# Tuning a minibinder against a DUF1090 protein

The target is a DUF1090 domain-containing protein from Stutzerimonas kirkiae.

Target sequence: MISLPRSLLLSPILLLCTAIQAAPQSCADKERAILGQLEEARAHGNEGRTHGLEKALRAVREHCTEEGLRQERQADYEAAQAEVQERQADLREAQQGGDPGKIEKRTRKLEEAVRELEALERQ

Starting binder sequence: RRRRRRRRIRRKAIRAARRAVERGLMSSPRQMAREARQFGRRILDDMDDDDVDPDEIEEAAEIVLEIFARSYRRFVAA

Predicted complex (target, then binder):
């Protein structure tokens, strides 16, 4: 009896490189983002937005610190954690009530909150 | 649930108002009111799925407007 070895056909797996990655945000990156928006607002003749962006640019140049940005990111992360906890509580209440429609809606909102938290964890 | 909802709305409104300022969308009372209404509509859509009392809807709109107005006043005073 000849037993055939089972060979695994290893197909080349195309790594799908998603461009969705949060870049590190520094004060320099924040200034560049405002300058890009300012150029666009001026090109479109949007005087109100131009005025607001000029003030925002001044505020960044005068007041942005790397420590302030870290604190802001930490606050955003903590808010995302609280959101997950709140959506978990909402889902538990729907499960106790037994309404399939509410359970489905609150499950989707919990999944969305978890995705947002995971995105902030990758930063 | 009502208290959790209020906390969530405040957190989200603070973040949304901050982003609107950074995008140059808070340069006048009219723009501030427009941004508050747009964000408030998104909040109310989220609440529509949660079986809320009509007075909670009014409360949410008041919270959003107050936070956007406060953010605007700080921005123009800076």
């Amino acid at each position: 009896m000849i037993s055939l070895p089972r060979s695994l056909l290893l197909s080349p797996i195309l790594l799908l490189c998603t461009a969705i990655q949060a870049a590190p945000q520094s004060c320099a990156d924040k200034e560049r983002a405002i300058l890009g928006q300012l150029e666009e607002a001026r090109a479109h003749g949007n005087e109100g937005r131009t005025h607001g962006l000029e003030k925002a640019l001044r505020a960044v140049r005068e007041h942005c610190t790397e420590e302030g940005l870290r604190q802001e990111r930490q606050a955003d992360y903590e808010a995302a954690q609280a959101e997950v906890q709140e959506r978990q509580a909402d889902l538990r209440e729907a499960q106790q009530g037994g309404d399939p429609g509410k359970i489905e809606k609150r499950t989707r909102k919990l999944e969305e909150a978890v995705r947002e938290l995971e995105a902030l964890e990758r930063q | 649930r009502r208290r959790r909802r209020r906390r969530r709305i405040r957190r989200k409104a603070i973040r949304a108002a901050r982003r609107a300022v950074e995008r140059g969308l808070m340069s006048s009372p009219r723009q501030m009111a427009r941004e508050a209404r747009q964000f408030g509509r998104r909040i109310l859509d989220d609440m529509d799925d949660d079986d809320v009392d009509p007075d909670e809807i009014e409360e949410a709109a008041e919270i959003v407007l107050e936070i956007f107005a406060r953010s605007y006043r700080r921005f123009v005073a800076a």

All structures here are computed, and every effect on binding is an estimate that no experiment has tested.

## 1. R7Y+R8Q

Q: In the binder's first helix, Arg7 grazes target Glu86, while Arg8 rests against target Glu83 and the like-charged Arg87. What happens when they become tyrosine and glutamine?

A: The variant scores far below the starting design. It has no reliably modeled binding position, perhaps because removing two positive charges weakens attraction to this acidic stretch of the target.

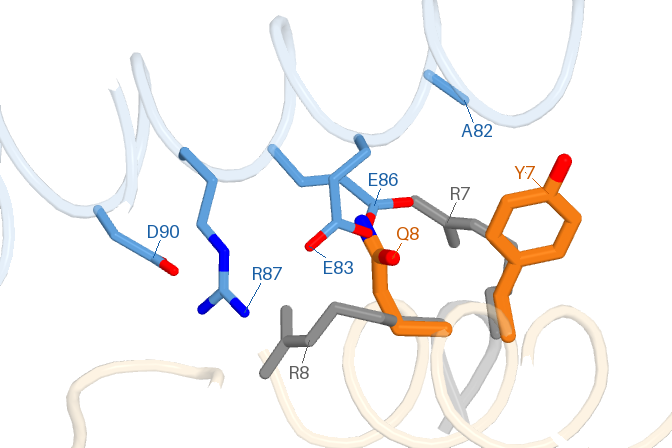
R7Y+R8Q overlaid on the earlier pose near target Glu83, Glu86 and Arg87, with old side chains gray, new ones orange and target residues blue. In every panel, a dashed line is a polar contact in that particular model; the description keeps to bonds found in a majority of the models.

## 2. R4S+R11E

Q: Binder Arg4 forms salt bridges with target Asp90 and Glu93, as binder Arg11 does with target Glu83 and Glu86. How do serine and glutamate compare?

A: The pair is expected to reduce affinity sharply, and no dependable complex emerges. Serine cannot make salt bridges and glutamate would face other acids, so either could be responsible.

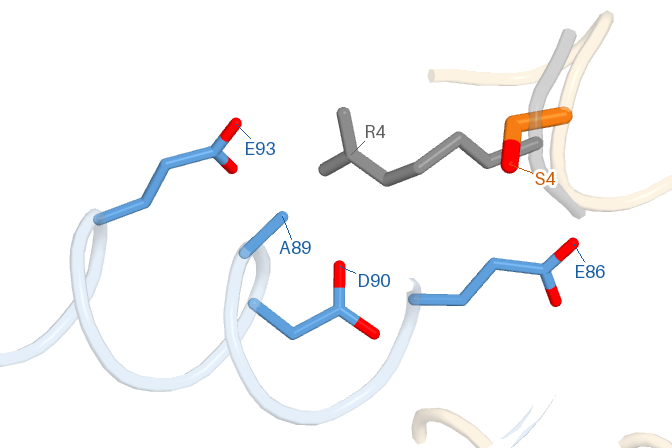
R4S overlaid on the earlier pose near target Glu86, Asp90 and Glu93.

## 3. E22P+D49G

Q: Binder Glu22 pairs with target Lys30, and the binder's loop residue Asp49 with target Lys105 and Lys109. What do proline and glycine do here?

A: They are predicted to impair binding severely, leaving the binder's placement uncertain. Both remove an acid that complements lysine, and proline may also distort the first helix.

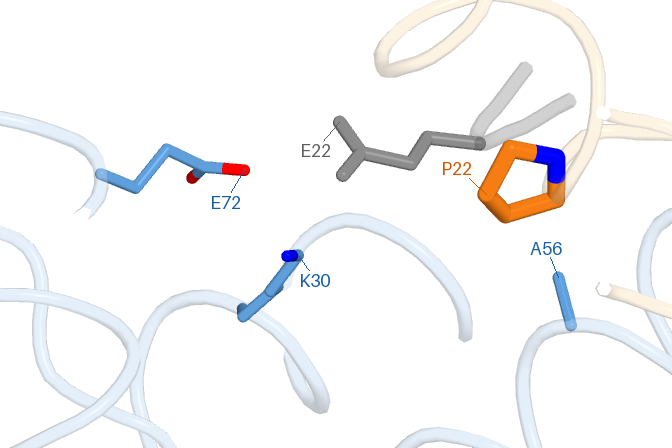
E22P overlaid on the earlier pose near target Lys30 and Glu72.

## 4. R11L+Q31Y

Q: Besides making its salt bridges, binder Arg11 leans on target Ala79. Gln31, in the binder's second helix, brushes target Gly48 and Arg49. How do leucine and tyrosine fare?

A: This variant ranks much lower than the start. Leu11 keeps the Ala79 contact without the bridges, and Tyr31 only skims Gly48. Binder Arg4 also loses its bridges to target Asp90 and Glu93, suggesting weaker charge pairing along the helix.

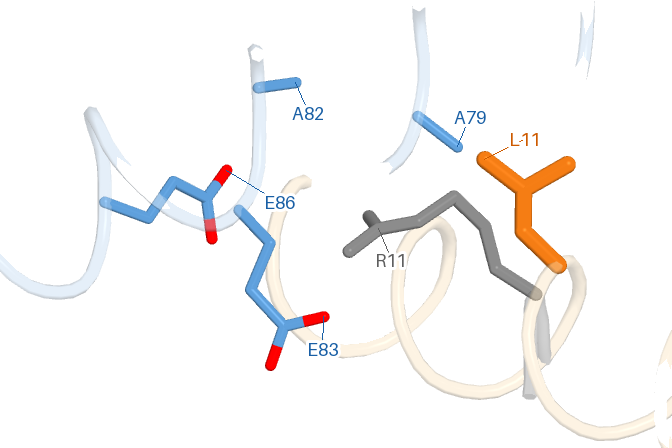
R11L beside target Ala79, Ala82, Glu83 and Glu86.

## 5. G24W+D49Q

Q: Binder Gly24 sits in a loop, lightly touching target Gly48, Arg49, Gly52 and Leu53. What if it becomes tryptophan while binder Asp49, the partner of target Lys105 and Lys109, becomes glutamine?

A: A large reduction in affinity is expected, so the start remains the best design so far. With no trustworthy pose, crowding by tryptophan and loss of the aspartate's charge are both possible causes.

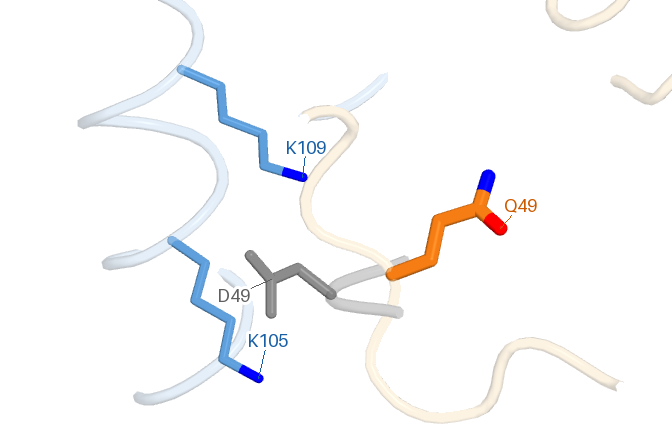
D49Q overlaid on the earlier pose near target Lys105 and Lys109.

## 6. A16G+E22D

Q: In the binder's first helix, Ala16 has no lasting target contact, while Glu22 pairs with target Lys30 but lies near target Glu72. What comes of shortening both, to glycine and aspartate?

A: The change is predicted to improve binding, and both substitutions carry forward. Asp22 keeps the Lys30 bridge and gains a backbone-mediated hydrogen bond with target Gln37. It no longer sits close to Glu72, which may ease repulsion. Elsewhere, binder Ser27 settles against target Gly48 and some other packing is lost. Gly16 makes no steady contact, but its contribution cannot be separated.

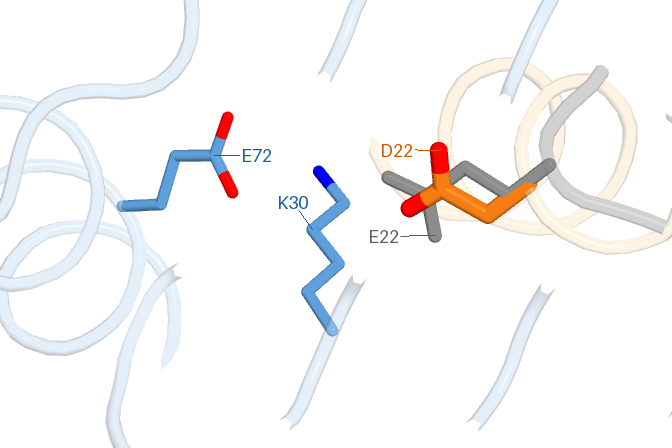
E22D beside target Lys30 and Glu72.

## 7. R19Q+S27G

Q: Binder Arg19 just reaches target Glu116, and binder Ser27 hydrogen-bonds to the backbone of target Gly48. What follows from glutamine and glycine?

A: The variant scores about level with the best design so far and is not kept. Gln19 has no steady partner, and Gly27 grazes target His51, Gly52 and Lys55. Binder Gln31 takes over the Gly48 hydrogen bond, possibly compensating, although binder Arg4 loses its bridge to target Glu93.

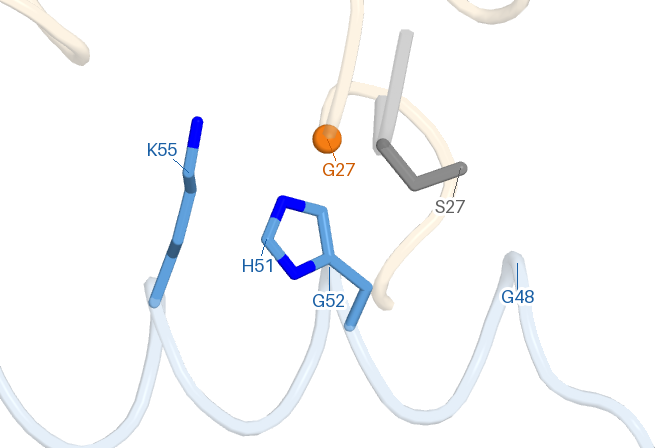
S27G beside target Gly48, His51, Gly52 and Lys55.

## 8. R15K+V76E

Q: Binder Arg15 bridges target Asp76 and Glu116, while Val76, in the binder's third helix, brushes target Lys55. How do lysine and glutamate perform?

A: Predicted binding is essentially unchanged, and neither is adopted. Lys15 loses both bridges, but the binder's new Glu76 forms one with target Lys55. The loss and gain may offset each other.

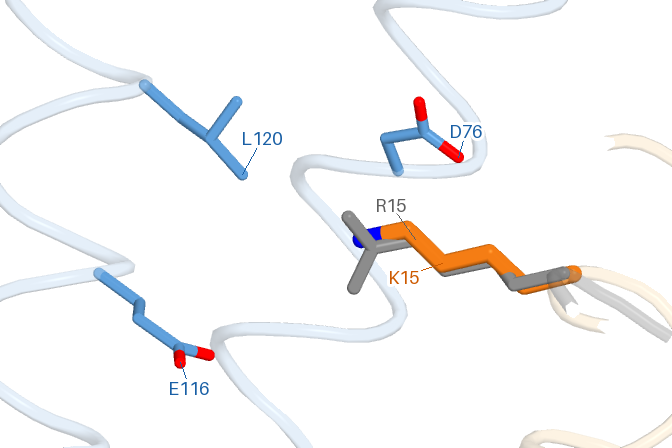
R15K beside target Asp76 and Glu116.

## 9. I43V+F75L

Q: Ile43, in the binder's second helix, has no regular target contact, and Phe75, in its third, lies against target Lys55 and Ala56. What about the smaller valine and leucine?

A: The variant ranks higher and becomes the best design so far. Leu75 retains only the Lys55 contact, and Val43 still has no steady partner. These contacts do not explain the gain, and neither substitution can be credited alone.

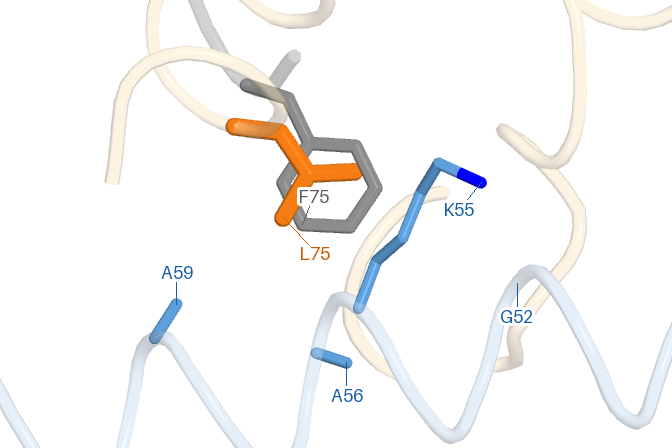
F75L beside target Lys55, Ala56 and Ala59.

## 10. R19Q+S27G

Q: Binder Arg19 still skims target Glu116, and binder Ser27 now rests on target Gly48 without the hydrogen bond. How does the pair from variant 7 behave in this updated design?

A: It scores far below the best design so far. No reliable pose is available to show why, but the contrast suggests that these substitutions depend on the surrounding sequence.

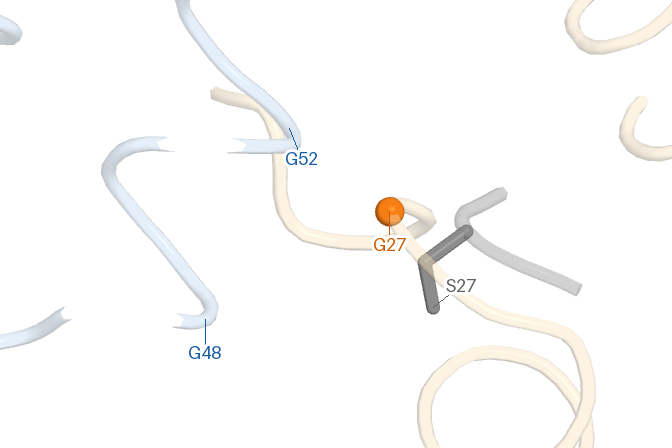
S27G beside target Gly48 and Gly52.

## 11. R23Q+S27G

Q: Arg23 ends the binder's first helix and shares a backbone-mediated hydrogen bond with target Arg49. What if it becomes glutamine while binder Ser27, against target Gly48, becomes glycine?

A: Affinity is expected to fall steeply, and the bound arrangement is unresolved. Because variant 10 also carries S27G, a more flexible loop is a suspect, though that substitution is never tested alone and is tolerated in variant 7.

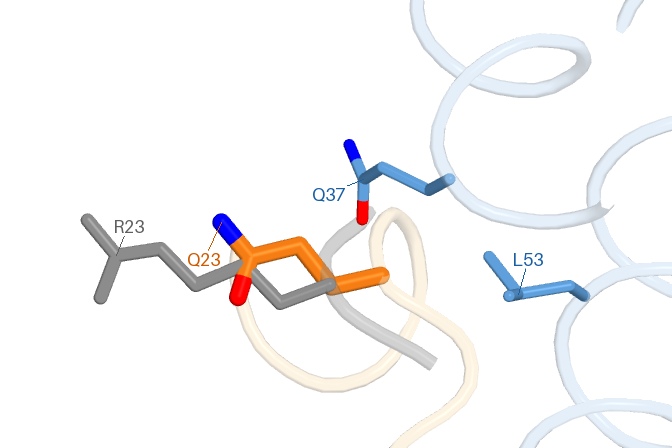
R23Q beside target Gln37 and Leu53.

## 12. R11H+R70D

Q: Binder Arg11 now lies against target Ala79 and Ala82 without salt bridges, and Arg70, in the binder's third helix, has no steady contact. What do histidine and aspartate change?

A: The variant ranks about the same and is set aside. His11 keeps the Ala79 contact, Asp70 remains unpartnered, and binder Arg8 shifts a bridge from target Glu83 to Glu86. Position 11 may be more tolerant than in variants 2 and 4 because it has no bridges left to lose.

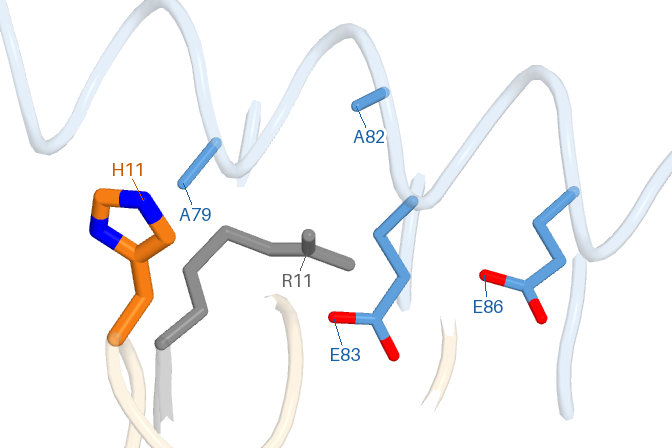
R11H beside target Ala79, Ala82, Glu83 and Glu86.

## 13. R8K+D48G

Q: Binder Arg8 bridges target Glu83 and Asp90, while the binder's loop residue Asp48 bridges target Lys105 and Arg106. What is the effect of lysine and glycine?

A: Together they are predicted to impair binding greatly. The modeled complex is too uncertain to give contacts. Lysine keeps the charge but lacks arginine's broad hydrogen-bonding group, and glycine removes an acid outright, so both sites may suffer.

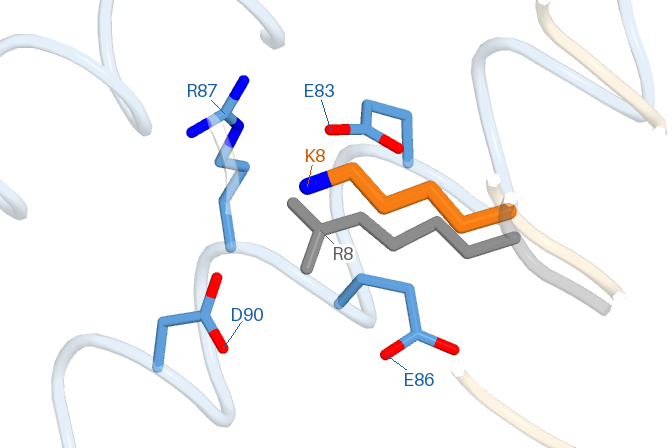
R8K overlaid on the earlier pose near target Glu83, Glu86 and Asp90.

## 14. M47L+D48I

Q: Met47 closes the binder's second helix, grazing target Arg87 and Asp90. What if it becomes leucine while neighboring Asp48, paired with target Lys105 and Arg106, becomes isoleucine?

A: The result ranks far lower, with no convincing placement on the target. One likely reason is that hydrophobic isoleucine offers those basic residues no countercharge, though Leu47 may contribute.

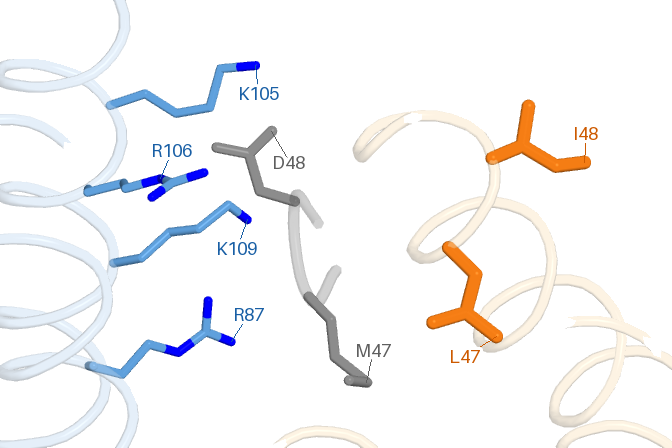
M47L+D48I overlaid on the earlier pose near target Arg87, Lys105 and Arg106.

## 15. D46W+A78E

Q: Binder Asp46 bridges target Arg87 and Lys109. The binder's terminal Ala78 touches target Ala59 and makes a backbone hydrogen bond with target Arg58. How do tryptophan and glutamate compare?

A: They are expected to reduce affinity substantially, and the binding geometry becomes unclear. Trading a paired acid for a bulky neutral ring is a plausible cause, as is the larger, charged residue at the tail.

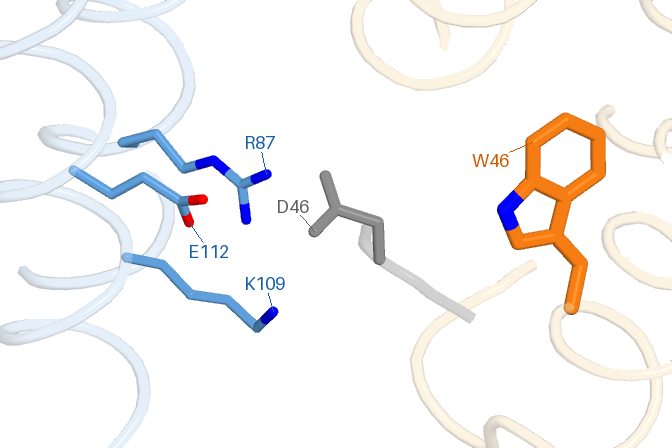
D46W overlaid on the earlier pose near target Arg87 and Lys109.

## 16. R4L+V21P

Q: Binder Arg4 now bridges target Glu86, Asp90 and Glu93, while binder Val21 lightly touches target Ala56. What do leucine and proline do to the first helix?

A: The variant scores far below the best design so far and has no well-defined pose. Leucine cannot pair with the acidic cluster, and proline may disrupt the helix.

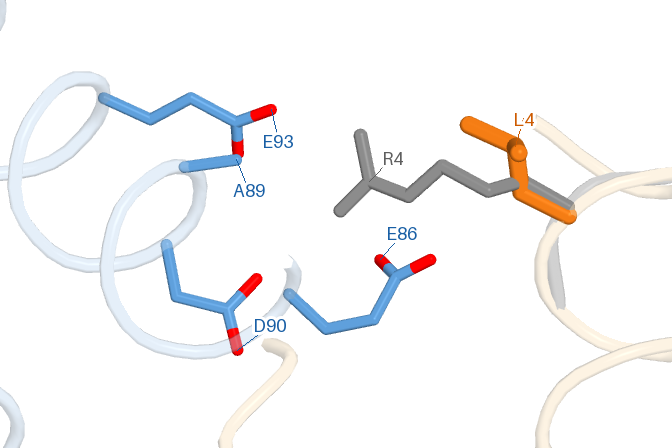
R4L overlaid on the earlier pose near target Glu86, Asp90 and Glu93.

## 17. S27Q+D48S

Q: In the binder's loops, Ser27 meets target Gly48 and Asp48 bridges target Lys105 and Arg106. What happens with glutamine and serine?

A: Binding is predicted to be much weaker. The binder shifts, with Gln27 against target Arg49 and Ser48 making only a backbone hydrogen bond with target Lys105. Binder Asp50 also loses its bridge to target Lys102, so lost charge pairing probably contributes.

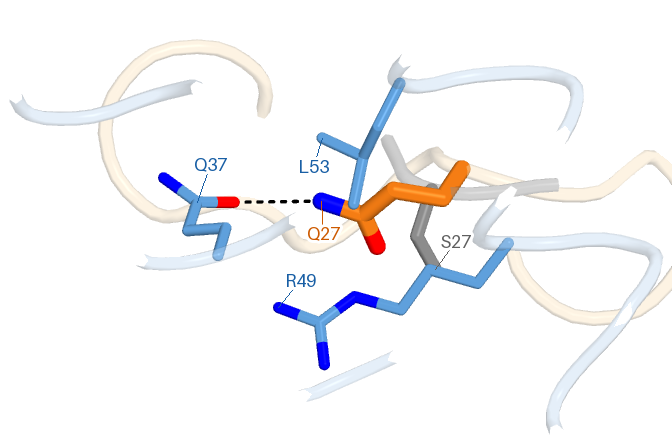
S27Q near target Gln37, Arg49 and Leu53, with the previous binder overlaid on the new pose.

## What the target wants from a binder

The best design overall carries A16G+E22D+I43V+F75L, from variants 6 and 9. It ranks far higher than the start, and its interface is modeled with confidence.

Final binder sequence: RRRRRRRRIRRKAIRGARRAVDRGLMSSPRQMAREARQFGRRVLDDMDDDDVDPDEIEEAAEIVLEIFARSYRRLVAA

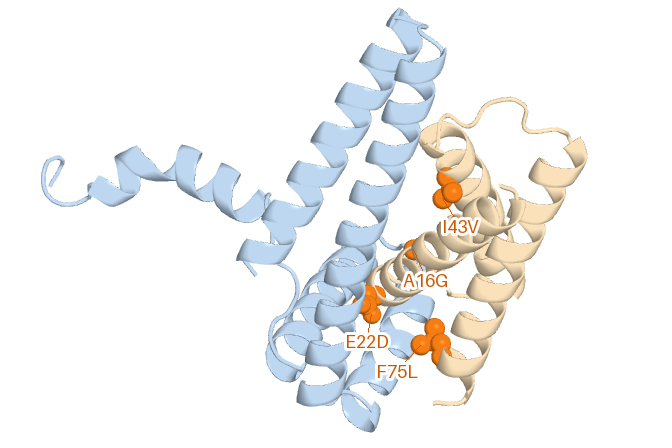
The final complex, with the target pale blue, the binder pale orange and side chains that differ from the start as orange spheres.

The predictions favor matching charge patch by patch. On the binder's first helix, long basic side chains at Arg4, Arg8, Lys12, Arg15 and Arg18 meet the target's acids from Glu72 to Glu93. The binder's acidic Asp46, Asp48 and Asp50 complement target Arg87, Lys102, Lys105, Arg106 and Lys109. Every variant replacing Asp48 ranks far lower, although each carries a second substitution.

Elsewhere, the favored binder has a short acid at position 22 for target Lys30, serine at 27 against target Gly48, and aliphatic Leu75 and Val76 along target Lys55. Binder Arg23 and Ala78 add backbone-mediated hydrogen bonds, while positions 11 and 15 appear to allow histidine and lysine, respectively, in the combinations tried.

The predictions argue against neutralizing paired charges, putting proline in the first helix, introducing tryptophan at binder position 24 or 46, or replacing Ser27 in the final design. Since all substitutions come in pairs, these preferences are inferences, and a change tolerated in one design needs checking again in the next.